# Mutating a minibinder against lysozyme g

The target is lysozyme g from Eupercaria, a fish enzyme of a family that cleaves bacterial cell walls. The site combined helices bearing hydrophobic and charged side chains with neighbouring, largely polar loops.

Target sequence: VAARAAITLSITFTLLPACYGNIMKVETTGASEQTAQQDNLNYSETDLEKMKDYKSIIKNVARQKGIDPALIAAIISRSCRAGKTLKPGGRGRYDENSYGLMQVKKKIEDHLLEGTNILIYFILRIKNAFPDWSKEQQLKGGIAAYNAGDGNIHSYEEVDAKTTCGDYSNDVIARAQWYKRNGGF

Starting binder, 66 residues: QTKYEKYLDDLLKTYLDLAKENPDTIPKSQIESHLLQQAENHAESEEDEKAYKAFKEKVKEEFKKQ

This is the structural model for those sequences.
Amino acid sequence: VAARAAITLSITFTLLPACYGNIMKVETTGASEQTAQQDNLNYSETDLEKMKDYKSIIKNVARQKGIDPALIAAIISRSCRAGKTLKPGGRGRYDENSYGLMQVKKKIEDHLLEGTNILIYFILRIKNAFPDWSKEQQLKGGIAAYNAGDGNIHSYEEVDAKTTCGDYSNDVIARAQWYKRNGGF
Amino acid sequence: QTKYEKYLDDLLKTYLDLAKENPDTIPKSQIESHLLQQAENHAESEEDEKAYKAFKEKVKEEFKKQ
């Protein structure tokens, strides 16, 4: 009887952080307070409402690339281009082109695919430069290099020294962990 | 050369390497776009924004050579 074959496929694909480490095990001291204070936003939680519109796109990109979808969400949340473009009066640069929302969704998926490929490139550059780091350390280093360039990553202890606000990878990891726990990614 | 300009030079070198090493997997226009996005996001001052505008033209020329 063939019942056993159908059961054995149920779990094995879903949760392996196979090539890039486990986002929940990456060290972080917490998310940046800077963007919440500057923009008057509760960054992870407030960004969750916007992220709901893009959740399926993010998960699709994540599945295609083998990257945790929570990490993609966190990069979007930290990149704060939307927060920096939100101005008094309620419209940012993005909103000034609001007629193209459907075109923006297509552009967002393509943009996320490009960005994820570039993130993977930097993860692999860090793996090659620091083969003795753990997979989780290499993931954090790759995230830092995505922001600052891998030529500015010299040690794990100072991995964020040259990144935006000196905390890019630390903050992105904290946001990703929040989204994994709370955001359904 | 400012701190930001040093960052821009280093970033351009890295992204040109990325384009050279991935000629068939990531379109050059997408690499250029992402480079400019990171450079713009890293700008913190009015002086940085001025350097970014010059950098943007430099990037267009470099990626034409590719």

All structures were models, and effects on binding were predicted from them rather than measured.

In the starting binder's first helix, Thr14, Tyr15 and Leu18 covered the target's Ile118, Tyr121 and Phe122, while Tyr7 lay against target Ala148. From its second helix, His34 met target Ile118 and Tyr146, and His42 reached target Thr164.

## Isoleucine in place of Glu40, asparagine in place of His42

Predicted binding was unchanged by these second-helix mutations, so the starting design stayed. Glu40 had only grazed the target, and isoleucine made no lasting contact. Asn42 lost histidine's packing and hydrogen bond with target Thr164, and the binder shifted. The contacts do not explain why this was tolerated.

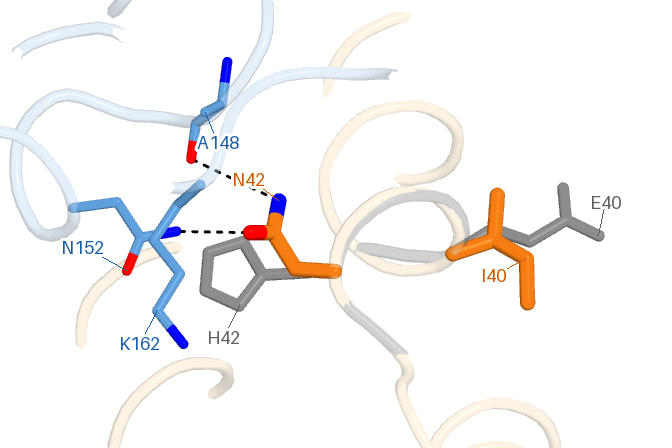
Asparagine in place of His42 and isoleucine in place of Glu40, with target Ala148, Asn152 and Lys162 (old side chains gray and overlaid on the new pose, new ones orange, target residues blue). In every panel, a dashed line is a polar contact in that particular model; the text follows the consensus of the predictions, so the two can differ.

## Isoleucine in place of Leu18, lysine in place of Gln30

This candidate scored level with the starting design and was not kept. Ile18 traded target Ile118 for Phe122 while holding Tyr121, probably preserving similar hydrophobic cover. In the second helix, Lys30 rested against target Glu114, as glutamine had.

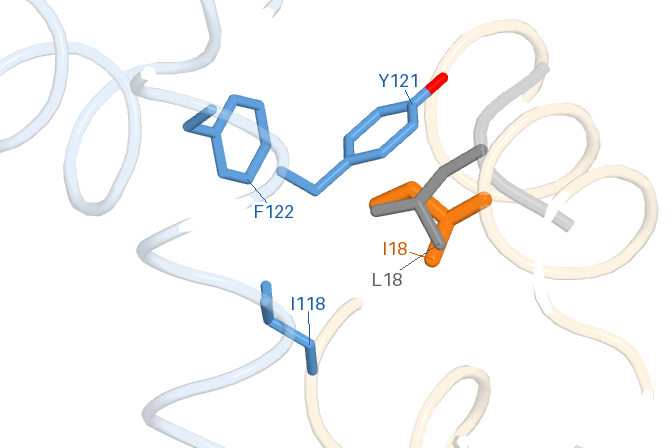
Isoleucine in place of Leu18, with target Ile118, Tyr121 and Phe122.

## Glycine in place of Asp10, alanine in place of Gln30

Predicted binding was greatly improved, and both mutations were carried forward. Asp10, in the first helix, had only brushed target Asn152, and glycine made no stable contact. Ala30 still touched target Glu114.

The gains appeared elsewhere: binder Leu11 packed against target Ala148, binder Glu21 against target Tyr121, and binder Tyr15 hydrogen-bonded to the backbone of target Tyr146. Smaller side chains may have let the helices settle closer, though neither mutation can be credited alone.

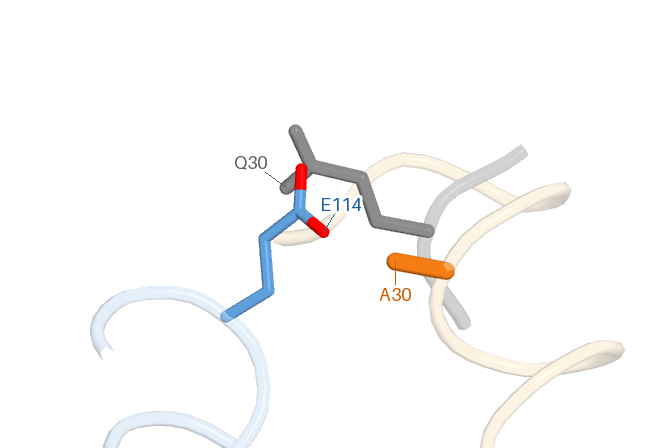
Alanine in place of Gln30, with target Glu114.

## Valine in place of Thr25, asparagine in place of His42

The pair scored below the best design so far. Thr25, in the binder's loop, had had only a faint contact with target Asn117 to lose. Asn42 gave up the hydrogen bond and packing with target Thr164, and the three contacts just gained disappeared. The shorter asparagine may have reached the target's loop less well.

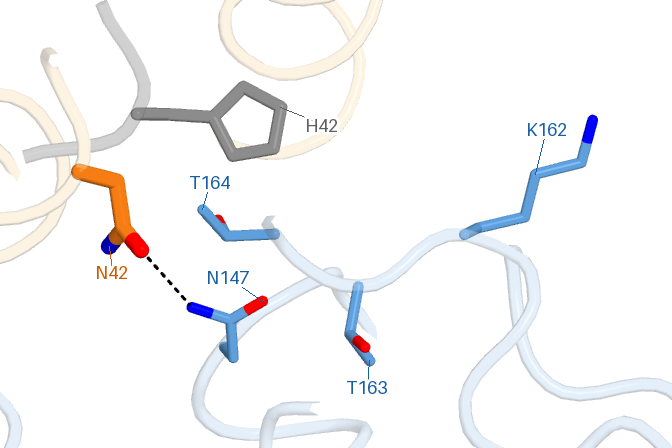
Asparagine in place of His42, with target Asn147, Lys162, Thr163 and Thr164.

## Phenylalanine in place of Tyr7, asparagine in place of His42

These mutations were predicted to impair binding. Phe7 stayed against target Ala148 but, lacking a hydroxyl, lost the hydrogen bond to the backbone of target Asn147. Asn42 kept both interactions with target Thr164 this time. Either mutation could have been responsible.

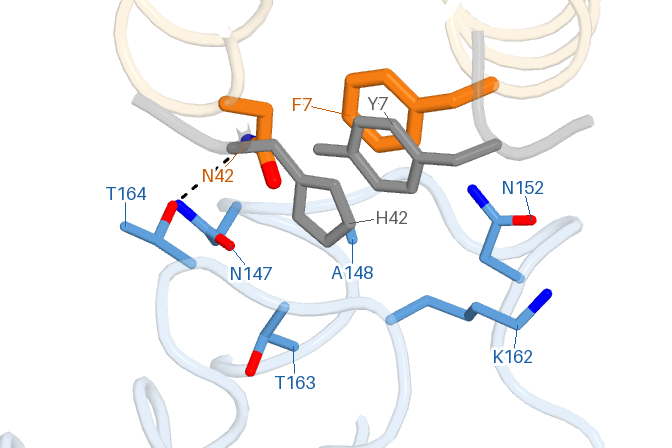
Phenylalanine in place of Tyr7 and asparagine in place of His42, with target Asn147, Ala148 and Thr164.

## Aspartate in place of Tyr7, leucine in place of His34

Predicted binding was reduced. Leu34 packed against target Ile118 and Tyr146 as histidine had, whereas Asp7 lost tyrosine's contacts with target Asn147 and Ala148. Exchanging a ring for a short, charged side chain was the likelier cause.

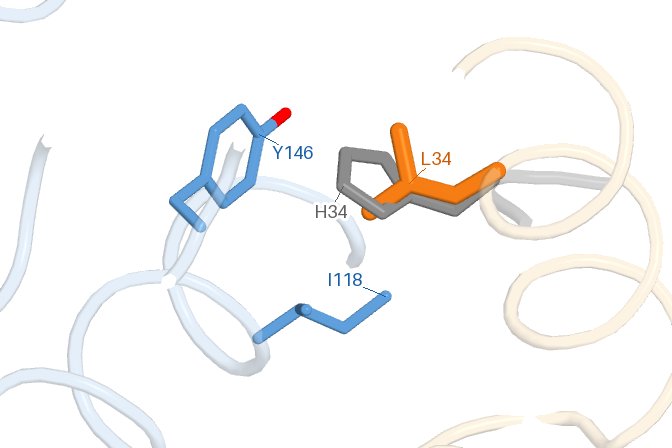
Leucine in place of His34, with target Ile118 and Tyr146.

## Phenylalanine in place of Tyr15, tryptophan in place of Ala30

This candidate was predicted to be severely damaging. Phe15 still met target Phe122 but could not hydrogen-bond to the backbone of Tyr146. Trp30 stayed on target Glu114, yet the binder moved and its Glu40 lost a salt bridge to target Lys84. The missing hydroxyl, the added bulk or both may have unseated it.

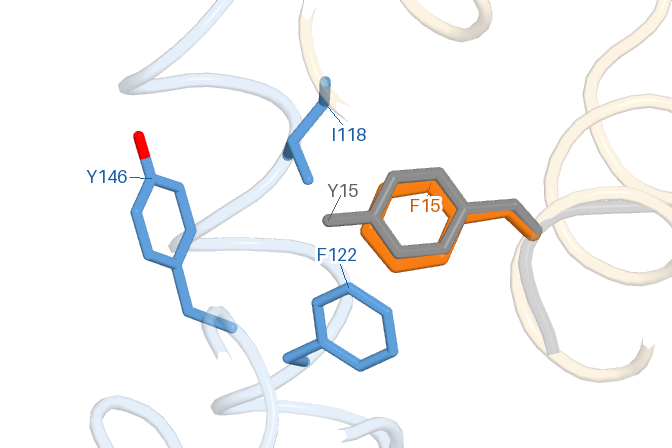
Phenylalanine in place of Tyr15, with target Ile118, Phe122 and Tyr146 and the old binder overlaid on the new pose.

## Glutamine in place of Leu18, valine in place of Asn41

Predicted binding was much weaker. Gln18 retained target Ile118 and Tyr121 but lost Phe122, while position 41, in the binder's second helix, made only glancing contacts before and after. Placing a polar amide on a hydrophobic patch was plausibly the main cost.

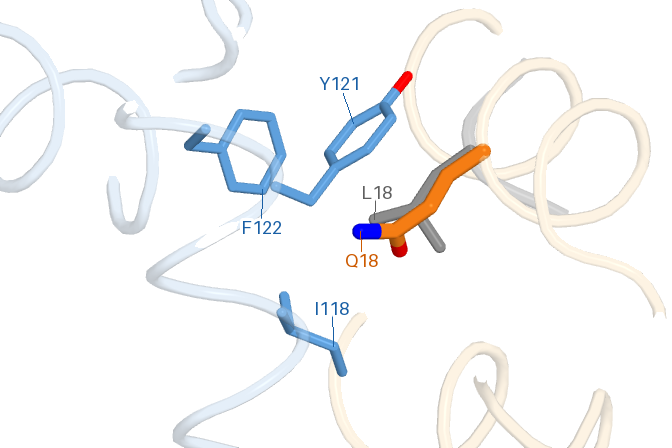
Glutamine in place of Leu18, with target Ile118, Tyr121 and Phe122.

## Histidine in place of Pro27, glycine in place of Ala30

This candidate scored below the best design so far. The loop's Pro27 and nearby Ala30 had both packed against target Glu114, which their replacements hardly reached. Removing proline and adding glycine may also have loosened the junction of loop and helix.

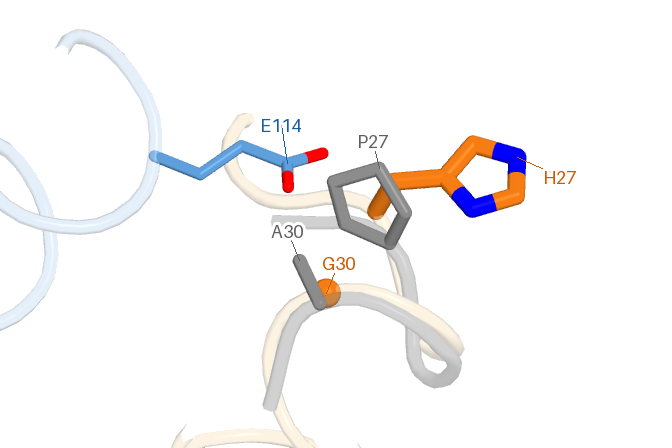
Glycine in place of Ala30 and histidine in place of Pro27, with target Glu114.

## Phenylalanine in place of Tyr7, aspartate in place of Glu21

Together these first-helix mutations were predicted to be highly advantageous, and both were kept alongside Gly10 and Ala30. Phe7 again held target Ala148 without the hydrogen bond to Asn147. The shorter Asp21 kept its packing and hydrogen bond with target Tyr121 but lost the salt bridge to Arg125.

Binder His42 gained a hydrogen bond to target Asn147, but other interactions vanished, including binder Tyr15's hydrogen bond, so the contacts explain this large gain poorly. Phe7's earlier setback may have come from its partner, Asn42.

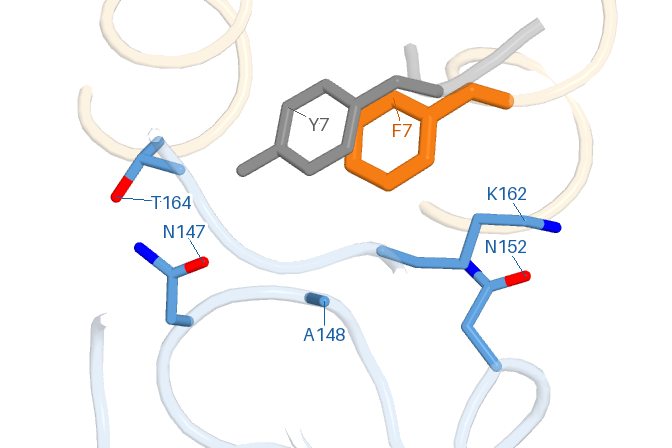
Phenylalanine in place of Tyr7, with target Asn147, Ala148 and Asn152.

## Isoleucine in place of Phe7, tyrosine in place of Ala30

Predicted binding was sharply reduced from the new best design. Ile7 lost the packing on target Ala148, and the binder shifted. Tyr30 made extensive contacts, including hydrogen bonds to the backbones of target His111 and Gly115, but these apparently could not offset losing the ring at binder position 7.

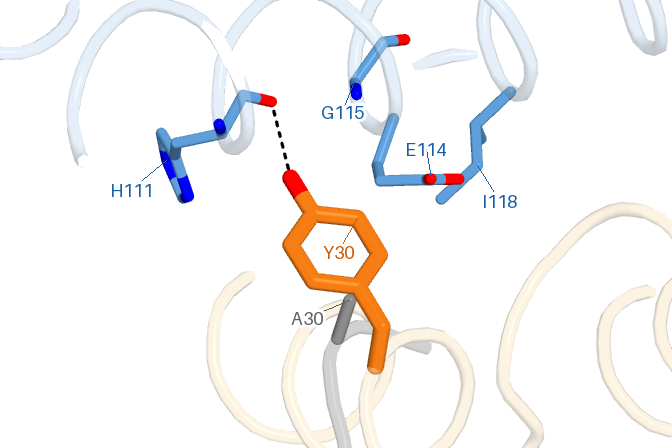
Tyrosine in place of Ala30, with target His111, Glu114, Gly115 and Ile118.

## Asparagine in place of Tyr15, alanine in place of Glu40

The pair was predicted to be tolerated, but was not kept. Asn15 lost the packing against target Phe122, and binder position 40 had no persistent contact either way. Tyr15's ring seemed dispensable here, although new contacts, such as binder Phe7 with target Asn152, may have compensated.

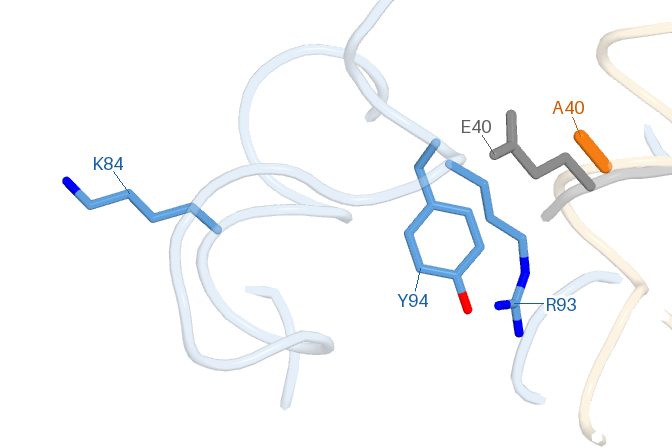
Alanine in place of Glu40, with target Lys84, Arg93 and Tyr94.

## Leucine in place of both Thr14 and Tyr15

Predicted binding was essentially unchanged, and the best design so far stood. Both original residues had packed against target Phe122. Leu14 met target Gly149 instead, and Leu15 only skimmed target Phe122, again suggesting some freedom in this part of the first helix.

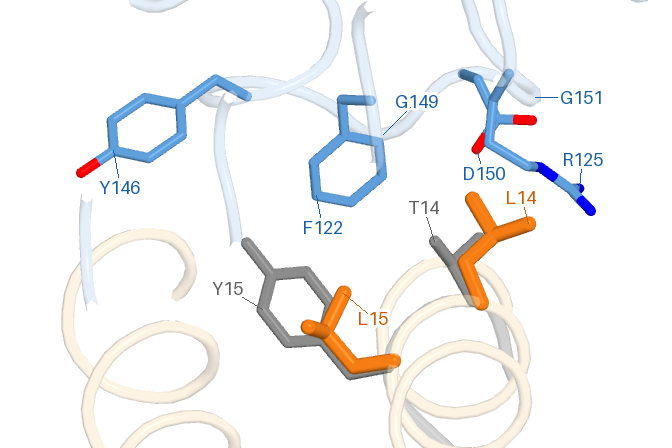
Leucine in place of Thr14 and Tyr15, with target Phe122, Tyr146 and Gly149.

## Valine in place of Thr25, asparagine in place of His42, revisited

With Phe7 and Asp21 present, this pair scored far below the best design so far. Val25 again lost only a marginal contact. His42 by now hydrogen-bonded to target Asn147 and the backbones of Lys162 and Thr164, of which asparagine retained only Thr164. The richer network at stake may explain the larger penalty.

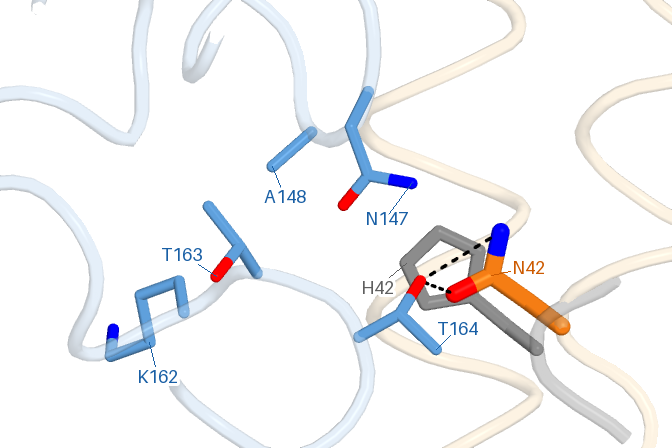
Asparagine in place of His42, with target Asn147, Ala148, Lys162 and Thr164.

## Serine in place of Thr25, tyrosine in place of Ala30

This candidate left predicted binding about the same and was not kept. Ser25 stayed at the fringe of the interface. Tyr30 hydrogen-bonded to target His111 and packed against Glu114, Gly115 and Ile118, without evident benefit. Its tolerance here pointed to Ile7 as the likelier problem in their earlier pairing.

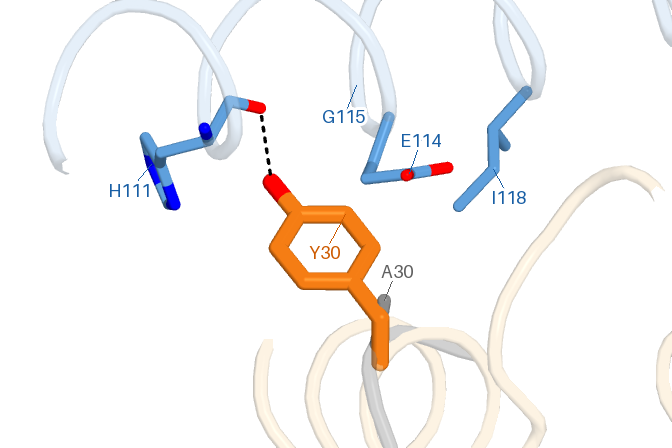
Tyrosine in place of Ala30, with target His111, Glu114, Gly115 and Ile118.

## The final design and what this target wants

The best design overall had phenylalanine in place of Tyr7, glycine in place of Asp10, aspartate in place of Glu21 and alanine in place of Gln30. Its predicted binding was far stronger than the starting design's, and its interface was modelled with confidence.

Final sequence: QTKYEKFLDGLLKTYLDLAKDNPDTIPKSAIESHLLQQAENHAESEEDEKAYKAFKEKVKEEFKKQ

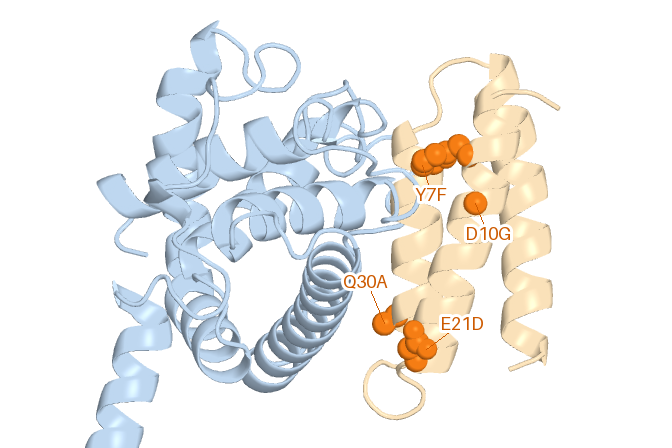
The final complex, with the target pale blue, the binder pale orange and the mutated side chains as orange spheres.

Because mutations came in pairs, preferences at single positions remain inferences. The predictions favored three binder anchors: an aromatic ring at position 7 against target Ala148, a hydrophobic side chain at 18 on the target's Ile118, Tyr121 and Phe122 patch, and histidine at 42 bridging target Asn147 and Thr164. They also favored Gly10 with Ala30, and Asp21 with Phe7, while binder positions 14, 15, 25 and 40 accepted some variation.

The changes to avoid, judging by the predictions, were aspartate or isoleucine at 7, glutamine at 18 and, in most settings, asparagine at 42, along with Phe15 paired with Trp30 and His27 paired with Gly30. Additional contacts alone did not ensure stronger predicted binding.